# Nanobody substitutions against a bacterial Smr domain-containing protein

The target is a bacterial Smr domain-containing protein, and the sequence used may be just one domain of it. The binder, a 125-residue nanobody, is modeled against a mostly helical site.

Target sequence: MAKLALDLHDIYNRGAAIESELNRVISQAVANKISVVEIIPGKGSGQLKKHVLRFLAQPEIKKLYHRLEKDDKNFGRIFVHFRF

Starting nanobody: EVQLVESGGGLVQPGGSLRLSCAASRFTIRNYFMYWVRQAPGKGLEWVSEITPVINYKKYPDSVKGRFTISRDNAKNTLYLQMNSLRPEDTAVYYCAASNDDSPRGSSGLNFDYRGQGTLVTVSS

Folding the sequences together gives this model.
Amino acid sequence: MAKLALDLHDIYNRGAAIESELNRVISQAVANKISVVEIIPGKGSGQLKKHVLRFLAQPEIKKLYHRLEKDDKNFGRIFVHFRF
Amino acid sequence: EVQLVESGGGLVQPGGSLRLSCAASRFTIRNYFMYWVRQAPGKGLEWVSEITPVINYKKYPDSVKGRFTISRDNAKNTLYLQMNSLRPEDTAVYYCAASNDDSPRGSSGLNFDYRGQGTLVTVSS
Repeated sequence: MAKLALDLHDIYNRGAAIESELNRVISQAVANKISVVEIIPGKGSGQLKKHVLRFLAQPEIKKLYHRLEKDDKNFGRIFVHFRF
Repeated sequence: EVQLVESGGGLVQPGGSLRLSCAASRFTIRNYFMYWVRQAPGKGLEWVSEITPVINYKKYPDSVKGRFTISRDNAKNTLYLQMNSLRPEDTAVYYCAASNDDSPRGSSGLNFDYRGQGTLVTVSS
């Protein structure tokens, strides 16, 4: 199963870089028909996870994927599932 | 054969504007990360804009942010760079380039699947 992973741990305090990487990974997944993107916001206060969820909730992004899967046990990972 | 053909370069006074075009043939730019890069005389290659496939997310380095705008027209299979408030340091050969999923994103190298031959922009003082 084709899968991309984005680990935001290295850039958690750079809002513009976070926005850029989120746009790049979703763009790549759609362009290359990748079925799942794993986004790893890491532990911490949950602010980065909230940022990721706000990004994914934007109408122009939400229409690109099929569903979200949230894994509360593993660093608050978010799996974005696409249907092509 | 895949071709990227840049046009719209020329001589312009500081503060002026130019619009560059890049016509693509034998591949569809819609699904590619598209770039403008430039090379000033005696300097290395510098990226000046990126637009992502599908979402059309646009990125610029601080040196051109607010002055340059990348766009694409998927129906015409053409990429554009609108350059405003041009400065002498913008003088360079400008290249259109494309990358797909086998080119590492965020890498330090500017590895492109395709690159055009360039169009010269001269901003005279």

The site centers on the target's helical stretch from Ala16 to Asn32, with Ile61 and Leu64 alongside. Numbering is sequential along each chain and follows no antibody scheme. All structures and binding effects here are computed, and none has been checked by experiment.

Each mutant is made from the best design so far, called the reference, and compared with it. The starting nanobody is the first reference.

## I55T

The binder's Ile55, in CDR2, lies against target Ile26, Ser27, Ile61 and Leu64. I55T is predicted to weaken binding, so Ile55 stays. The mutant has no reliable placement on the target. Threonine is smaller and more polar, and probably covers this largely hydrophobic patch less well.

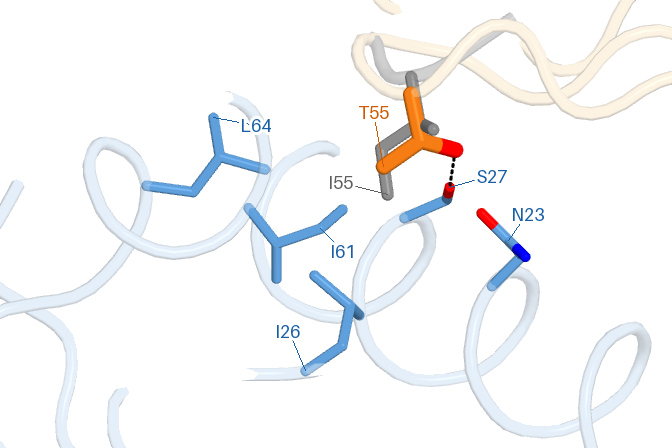
I55T, with the old side chain in gray, the new one in orange, and target Asn23, Ile26, Ser27, Ile61 and Leu64 in blue. Each close-up shows one of several predicted models, with close polar atoms joined by dashes; the text counts only contacts that most of the models share.

## F33Y

Phe33, in CDR1, rests on target Arg24 and Gln28. Introduced into this binder, F33Y is a predicted setback for binding and is dropped. Its bound arrangement is uncertain. Tyrosine adds only a hydroxyl, which may lack room or a hydrogen-bond partner here.

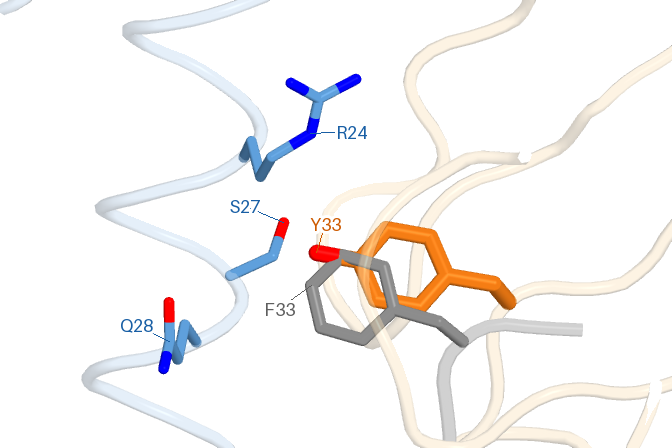
F33Y beside target Arg24, Ser27 and Gln28.

## P53S

Pro53, in CDR2, touches target Ser27 and Ala31, and its backbone hydrogen-bonds to that serine. With P53S, the binder is expected to bind less strongly, so proline remains. No dependable complex emerges. Serine retains the backbone carbonyl, which suggests that the loss lies in the ring's packing or its restraint of the loop.

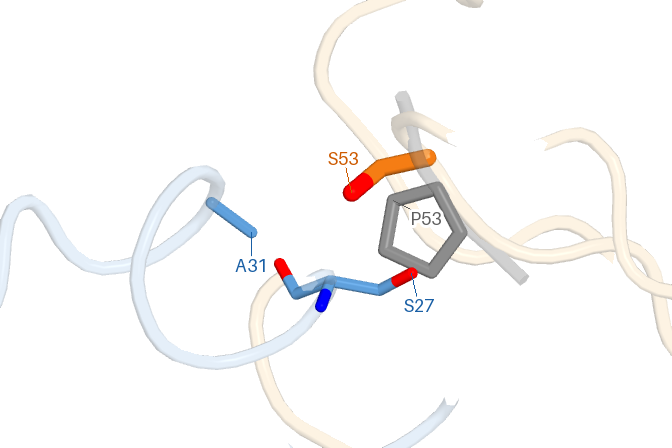
P53S beside target Ser27 and Ala31.

## P53R and R105K

This mutant replaces Pro53, over target Ser27 and Ala31, together with CDR3's Arg105, which sits near the like charge of target Arg24. Set against the reference, it is a weaker predicted binder and is not kept. Its contacts cannot be assigned. Arginine may be too bulky for position 53, while lysine leaves the positive charge at 105 in place, but the two effects are not separated.

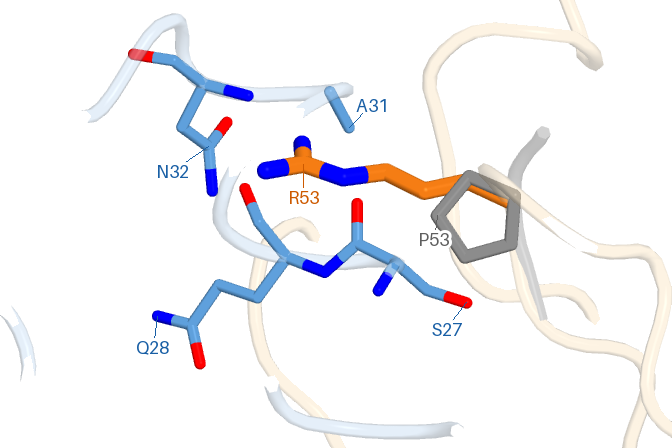
P53R overlaid on the reference pose, with target Ser27, Gln28, Ala31 and Asn32.

## F33E and R105Q

The binder's Phe33 contacts target Arg24 and Gln28, and its Arg105 lies near the same arginine. Together, F33E and R105Q weaken computed binding, and the reference stands. The model settles on no clear orientation. Both changes look electrostatically reasonable near an arginine, but losing the aromatic surface may cost more than the charges return.

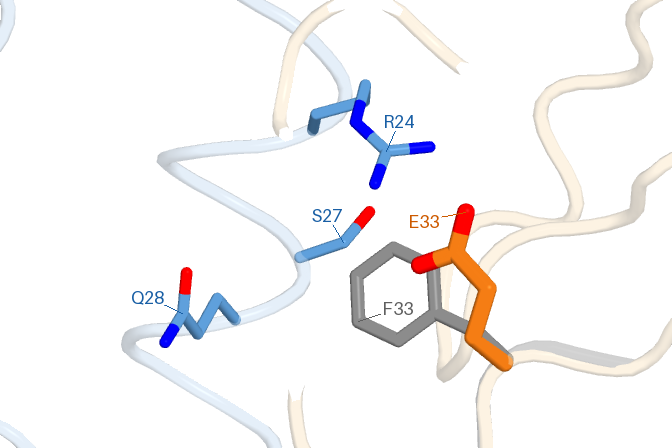
F33E overlaid on the reference pose, with target Arg24, Ser27 and Gln28.

## Y57L and R105D

Tyr57, in CDR2, lies along target Ser20 and Asn23, while the binder's Arg105 neighbors target Arg24. Introducing Y57L with R105D is a modeled setback, and neither is retained. The binding geometry is unresolved, so there is no evidence that Asp105 forms a salt bridge. Leucine may be a poor replacement for the flat ring, though either substitution could be responsible.

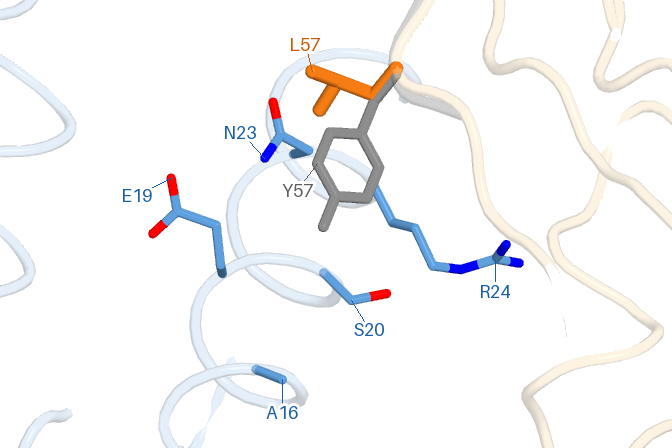
Y57L overlaid on the reference pose, with target Glu19, Ser20, Asn23 and Arg24.

## Y57Q

Here the binder's Tyr57, against target Ser20 and Asn23, changes alone. Given Y57Q, the nanobody is predicted to bind less strongly, so tyrosine stays. The mutant cannot be positioned with confidence. Glutamine can form hydrogen bonds but probably lacks the broad, rigid surface that tyrosine lays on the helix.

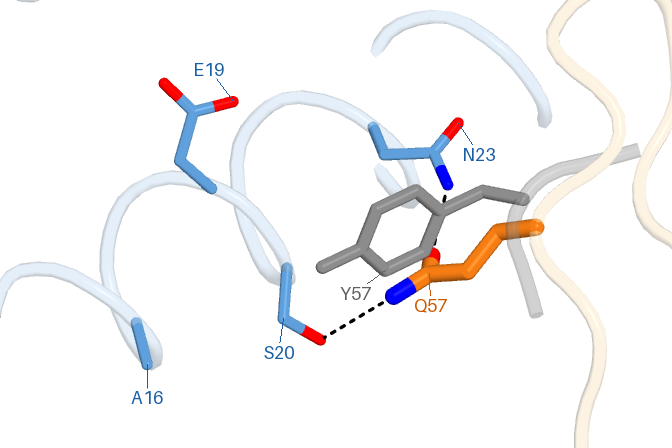
Y57Q beside target Ala16, Glu19, Ser20 and Asn23.

## D102P

Asp102, in CDR3, has no consistent contact with the target. The D102P mutant, set against the reference, is a far stronger predicted binder and becomes the new reference.

Pro102 rests against target Gln28. CDR2 gains contacts as well: Thr52 packs against target Arg24 and Ser27, and Ile55 reaches target Asn23. Proline may hold CDR3 in a shape that seats the whole nanobody better, and removing a charge close to the interface may also help.

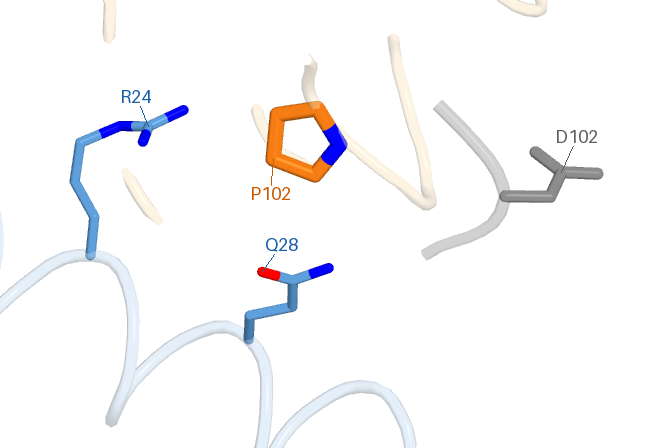
D102P near target Arg24 and Gln28, with the preceding binder overlaid on the mutant's pose.

## Y35I and V54Y

Tyr35, in CDR1, only grazes target Arg24, while CDR2's Val54 fits against target Val30, Ala31 and Leu64. Y35I with V54Y greatly weakens predicted binding, and the D102P design remains the reference. No trustworthy interface is obtained. Tyrosine may overfill the space that valine occupies, although the change at 35 could contribute too.

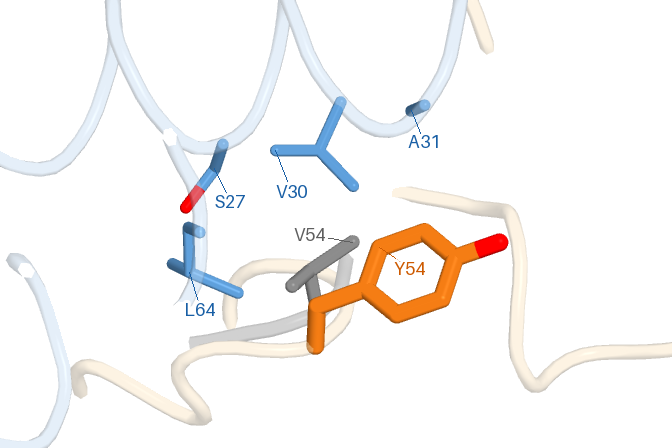
V54Y beside target Ser27, Val30, Ala31 and Leu64.

## Y57H

In this reference, the binder's Tyr57 spans target Glu19, Ser20 and Asn23. Y57H is a large setback for computed binding and is discarded. Where the mutant would sit is unclear. Histidine is aromatic but smaller and more polar, suggesting that a ring alone is not enough.

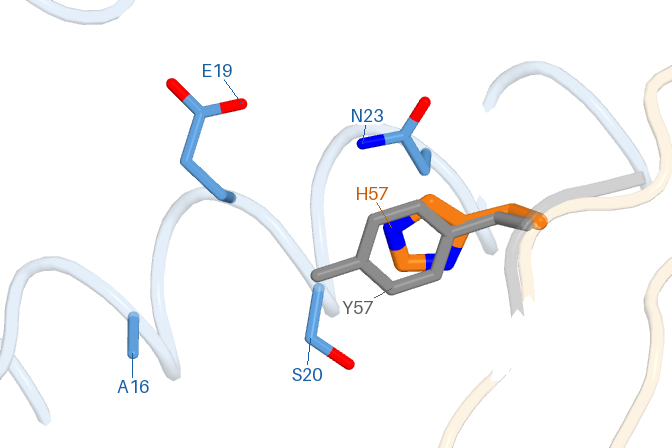
Y57H overlaid on the reference pose, with target Ala16, Glu19, Ser20 and Asn23.

## I55L and S103P

The binder's Ile55 touches target Asn23, Ile26, Ser27, Ile61 and Leu64, and the backbone of CDR3's Ser103 hydrogen-bonds to target Arg24. With I55L and S103P, the binder is expected to bind more strongly. Both join D102P in the reference.

Leu55 keeps all of isoleucine's partners except target Ser27, while Pro103 only brushes target Arg24. Packing against target Ser27 is gained by the binder's Val54 and lost by its Thr52. The binder's Arg105 now forms a salt bridge with target Asp10 and touches target Glu21. Plausibly, leucine preserves the hydrophobic fit while a second proline steers CDR3 toward these acidic residues, but neither substitution can be credited alone.

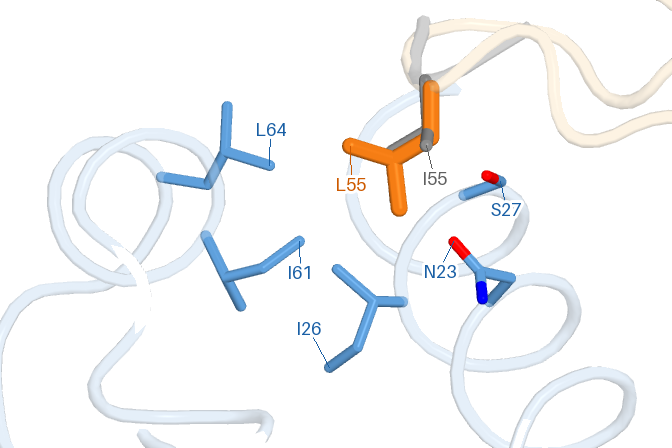
I55L among target Asn23, Ile26, Ser27, Ile61 and Leu64.

## L55R

The binder's Leu55 nestles among target Asn23, Ile26, Ile61 and Leu64. Compared with the reference, L55R is a far weaker binder in the model, so leucine stays. The complex is too uncertain to read contacts from. A long, charged side chain probably suits this hydrophobic patch poorly, consistent with the result for polar threonine.

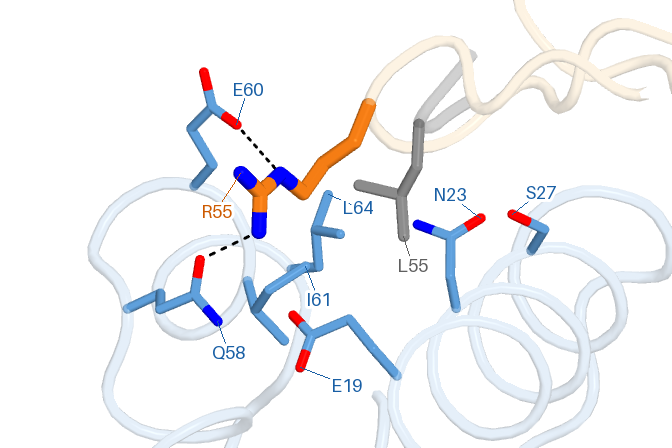
L55R with nearby target residues including Glu19, Asn23, Glu60, Ile61 and Leu64.

## Y57N

The binder's Tyr57 still covers target Glu19, Ser20 and Asn23. Y57N is predicted to weaken binding sharply and is set aside. No well-defined binding mode appears. Like leucine, glutamine and histidine, asparagine is smaller than tyrosine and likely covers too little of the helix.

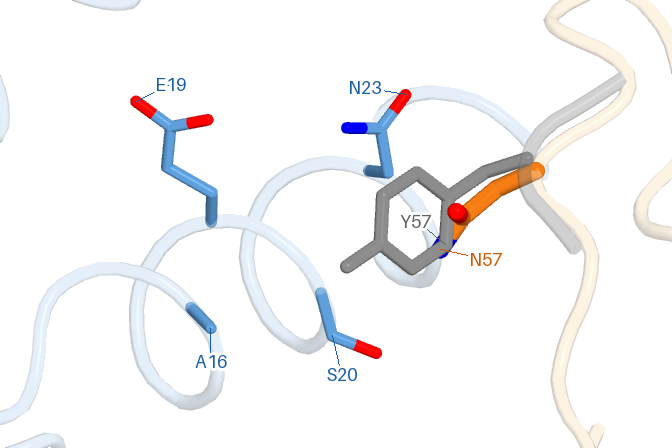
Y57N beside target Ala16, Glu19, Ser20 and Asn23.

## P53N and K59G

In CDR2, Pro53 meets target Ser27 and Ala31, while Lys59 touches and hydrogen-bonds to target Ser20, close to the positive charge of target Arg24. Introduced together, P53N and K59G are a major predicted setback, leaving the reference unchanged. The mutant's placement is unreliable. Glycine removes a possible repulsion but also the lysine's contacts, and both substitutions may loosen CDR2.

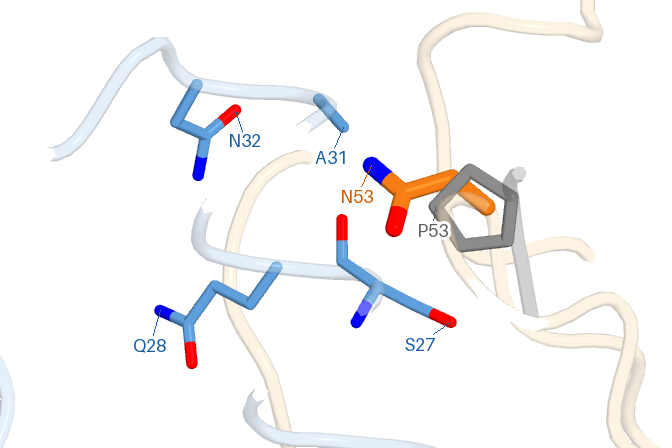
P53N overlaid on the reference pose, with target Ser27, Gln28, Ala31 and Asn32.

## V54N and N100T

The binder's Val54 contacts target Ser27, Val30, Ala31 and Leu64, and CDR3's Asn100 hydrogen-bonds to target Asn32. Carrying V54N and N100T, the nanobody is expected to bind far less strongly, and neither is adopted. The new contacts remain undetermined. An amide on a nonpolar patch and a disturbed hydrogen bond are both possible causes.

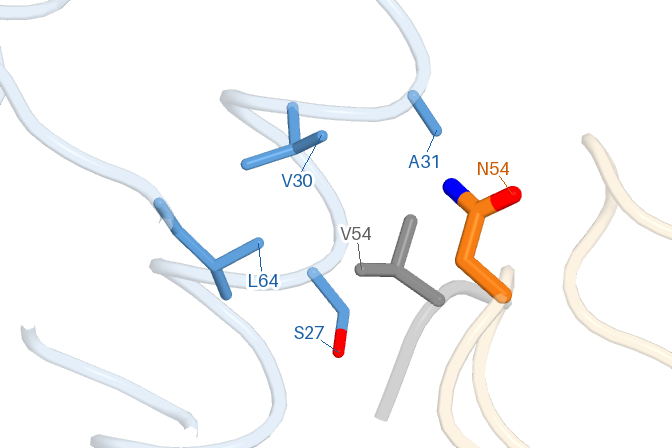
V54N overlaid on the reference pose, with target Ser27, Val30, Ala31 and Leu64.

## P53Q

This substitution changes only the binder's Pro53, which lies on target Ser27 and Ala31. Against the reference, P53Q is a much weaker predicted binder, and proline is kept. The model offers no convincing complex. With serine and glutamine each unfavorable alone, proline's compact shape and fixed backbone seem to be what matters.

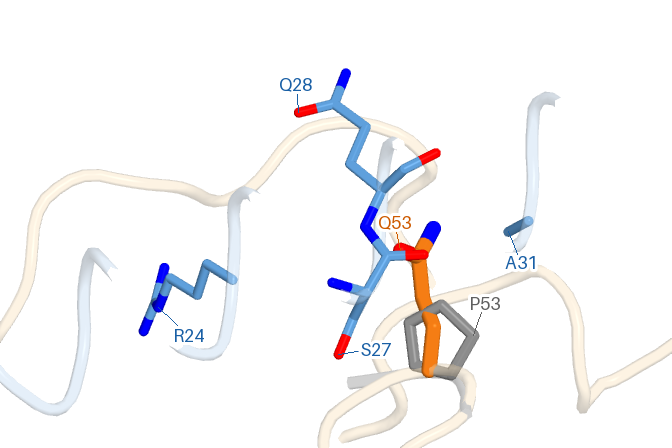
P53Q beside target Arg24, Ser27, Gln28 and Ala31.

## V54A

The binder's Val54 sits against target Ser27, Val30, Ala31 and Leu64. V54A greatly weakens modeled binding and is not carried forward. Its position on the target is poorly defined. Alanine is still nonpolar but lacks valine's two branches, so filling this space appears important.

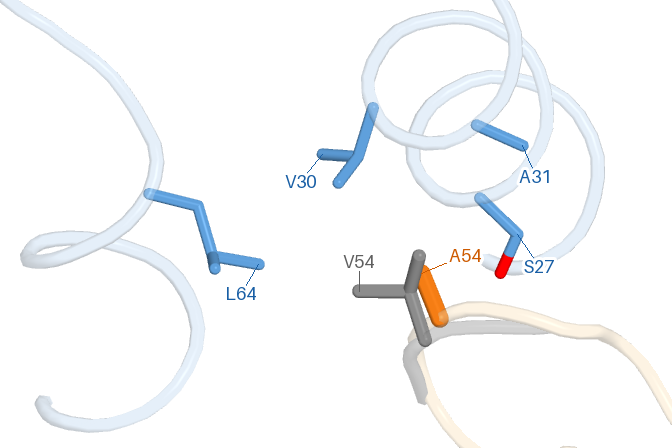
V54A beside target Ser27, Val30, Ala31 and Leu64.

## N100R

The binder's Asn100 hydrogen-bonds to target Asn32 at one end of the site. Introduced into this binder, N100R is a predicted improvement and enters the reference. Arg100 hydrogen-bonds to target Asn32 through both its side chain and its backbone. The longer, flexible side chain may maintain the contact while letting the main chain take part.

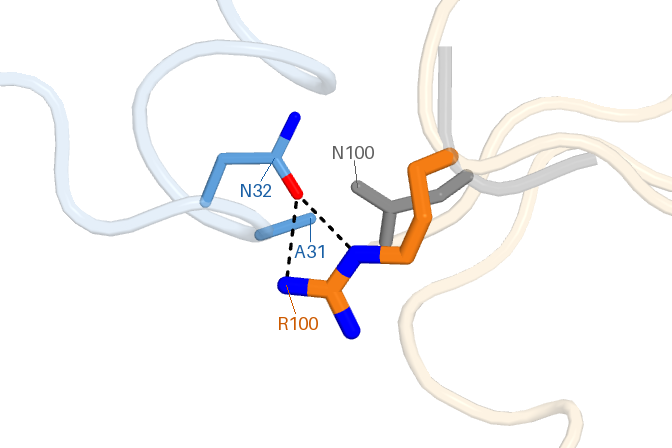
N100R beside target Ala31 and Asn32.

## The design with I55L, N100R, D102P and S103P

The best design of the series carries these four substitutions and is predicted to bind far better than the start.

Final nanobody: EVQLVESGGGLVQPGGSLRLSCAASRFTIRNYFMYWVRQAPGKGLEWVSEITPVLNYKKYPDSVKGRFTISRDNAKNTLYLQMNSLRPEDTAVYYCAASRDPPPRGSSGLNFDYRGQGTLVTVSS

Its interface is modeled with confidence. CDR2 follows the target helix, with Glu50 forming a salt bridge to target Arg24 and Thr52 hydrogen-bonding to target Ser27. In CDR1, Asn31 touches target Ala31, and Phe33 rests on target Arg24 and Gln28.

In CDR3, Asp101 hydrogen-bonds to target Gln28 and Asn32, Pro102 lies against target Arg24 and Gln28, and the Pro103 backbone hydrogen-bonds to target Arg24. The binder's Arg105 forms salt bridges with target Asp10 and Glu21, touches target Ile11 and hydrogen-bonds to the backbone of target Asp7.

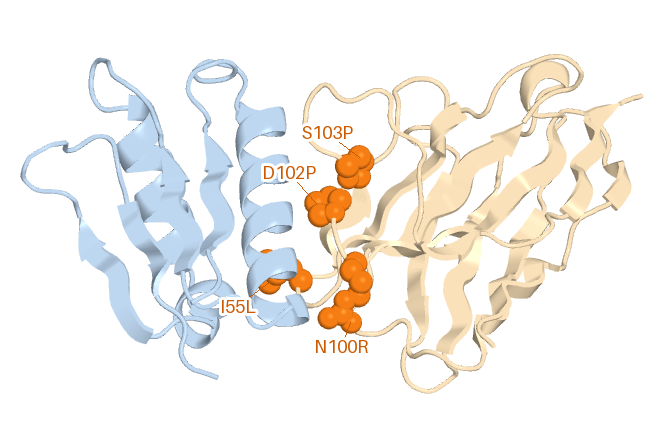
The whole final complex, with the target in pale blue, the binder in pale orange and the side chains that differ from the start as orange spheres.

## What this target wants from a binder

The predictions favor closely fitted aliphatic side chains over the target's Ile26, Val30, Ala31, Ile61 and Leu64: valine at binder position 54 and leucine or isoleucine at 55. Along the helix, they favor proline at binder position 53, phenylalanine at 33 and tyrosine at 57. The binder's Glu50 and Thr52 supply polar contacts, though neither is varied here.

In CDR3, proline at 102 gives the largest predicted gain, and arginine at 100 helps opposite target Asn32. Proline at 103 is supported only in combination with Leu55. The binder's Arg105 appears well matched to target Asp10 and Glu21, but no mutant isolates its contribution.

The predictions argue against shrinking Val54, putting a polar or charged side chain at 55, replacing Pro53, trading Tyr57 for a smaller residue, or adding even a hydroxyl to Phe33.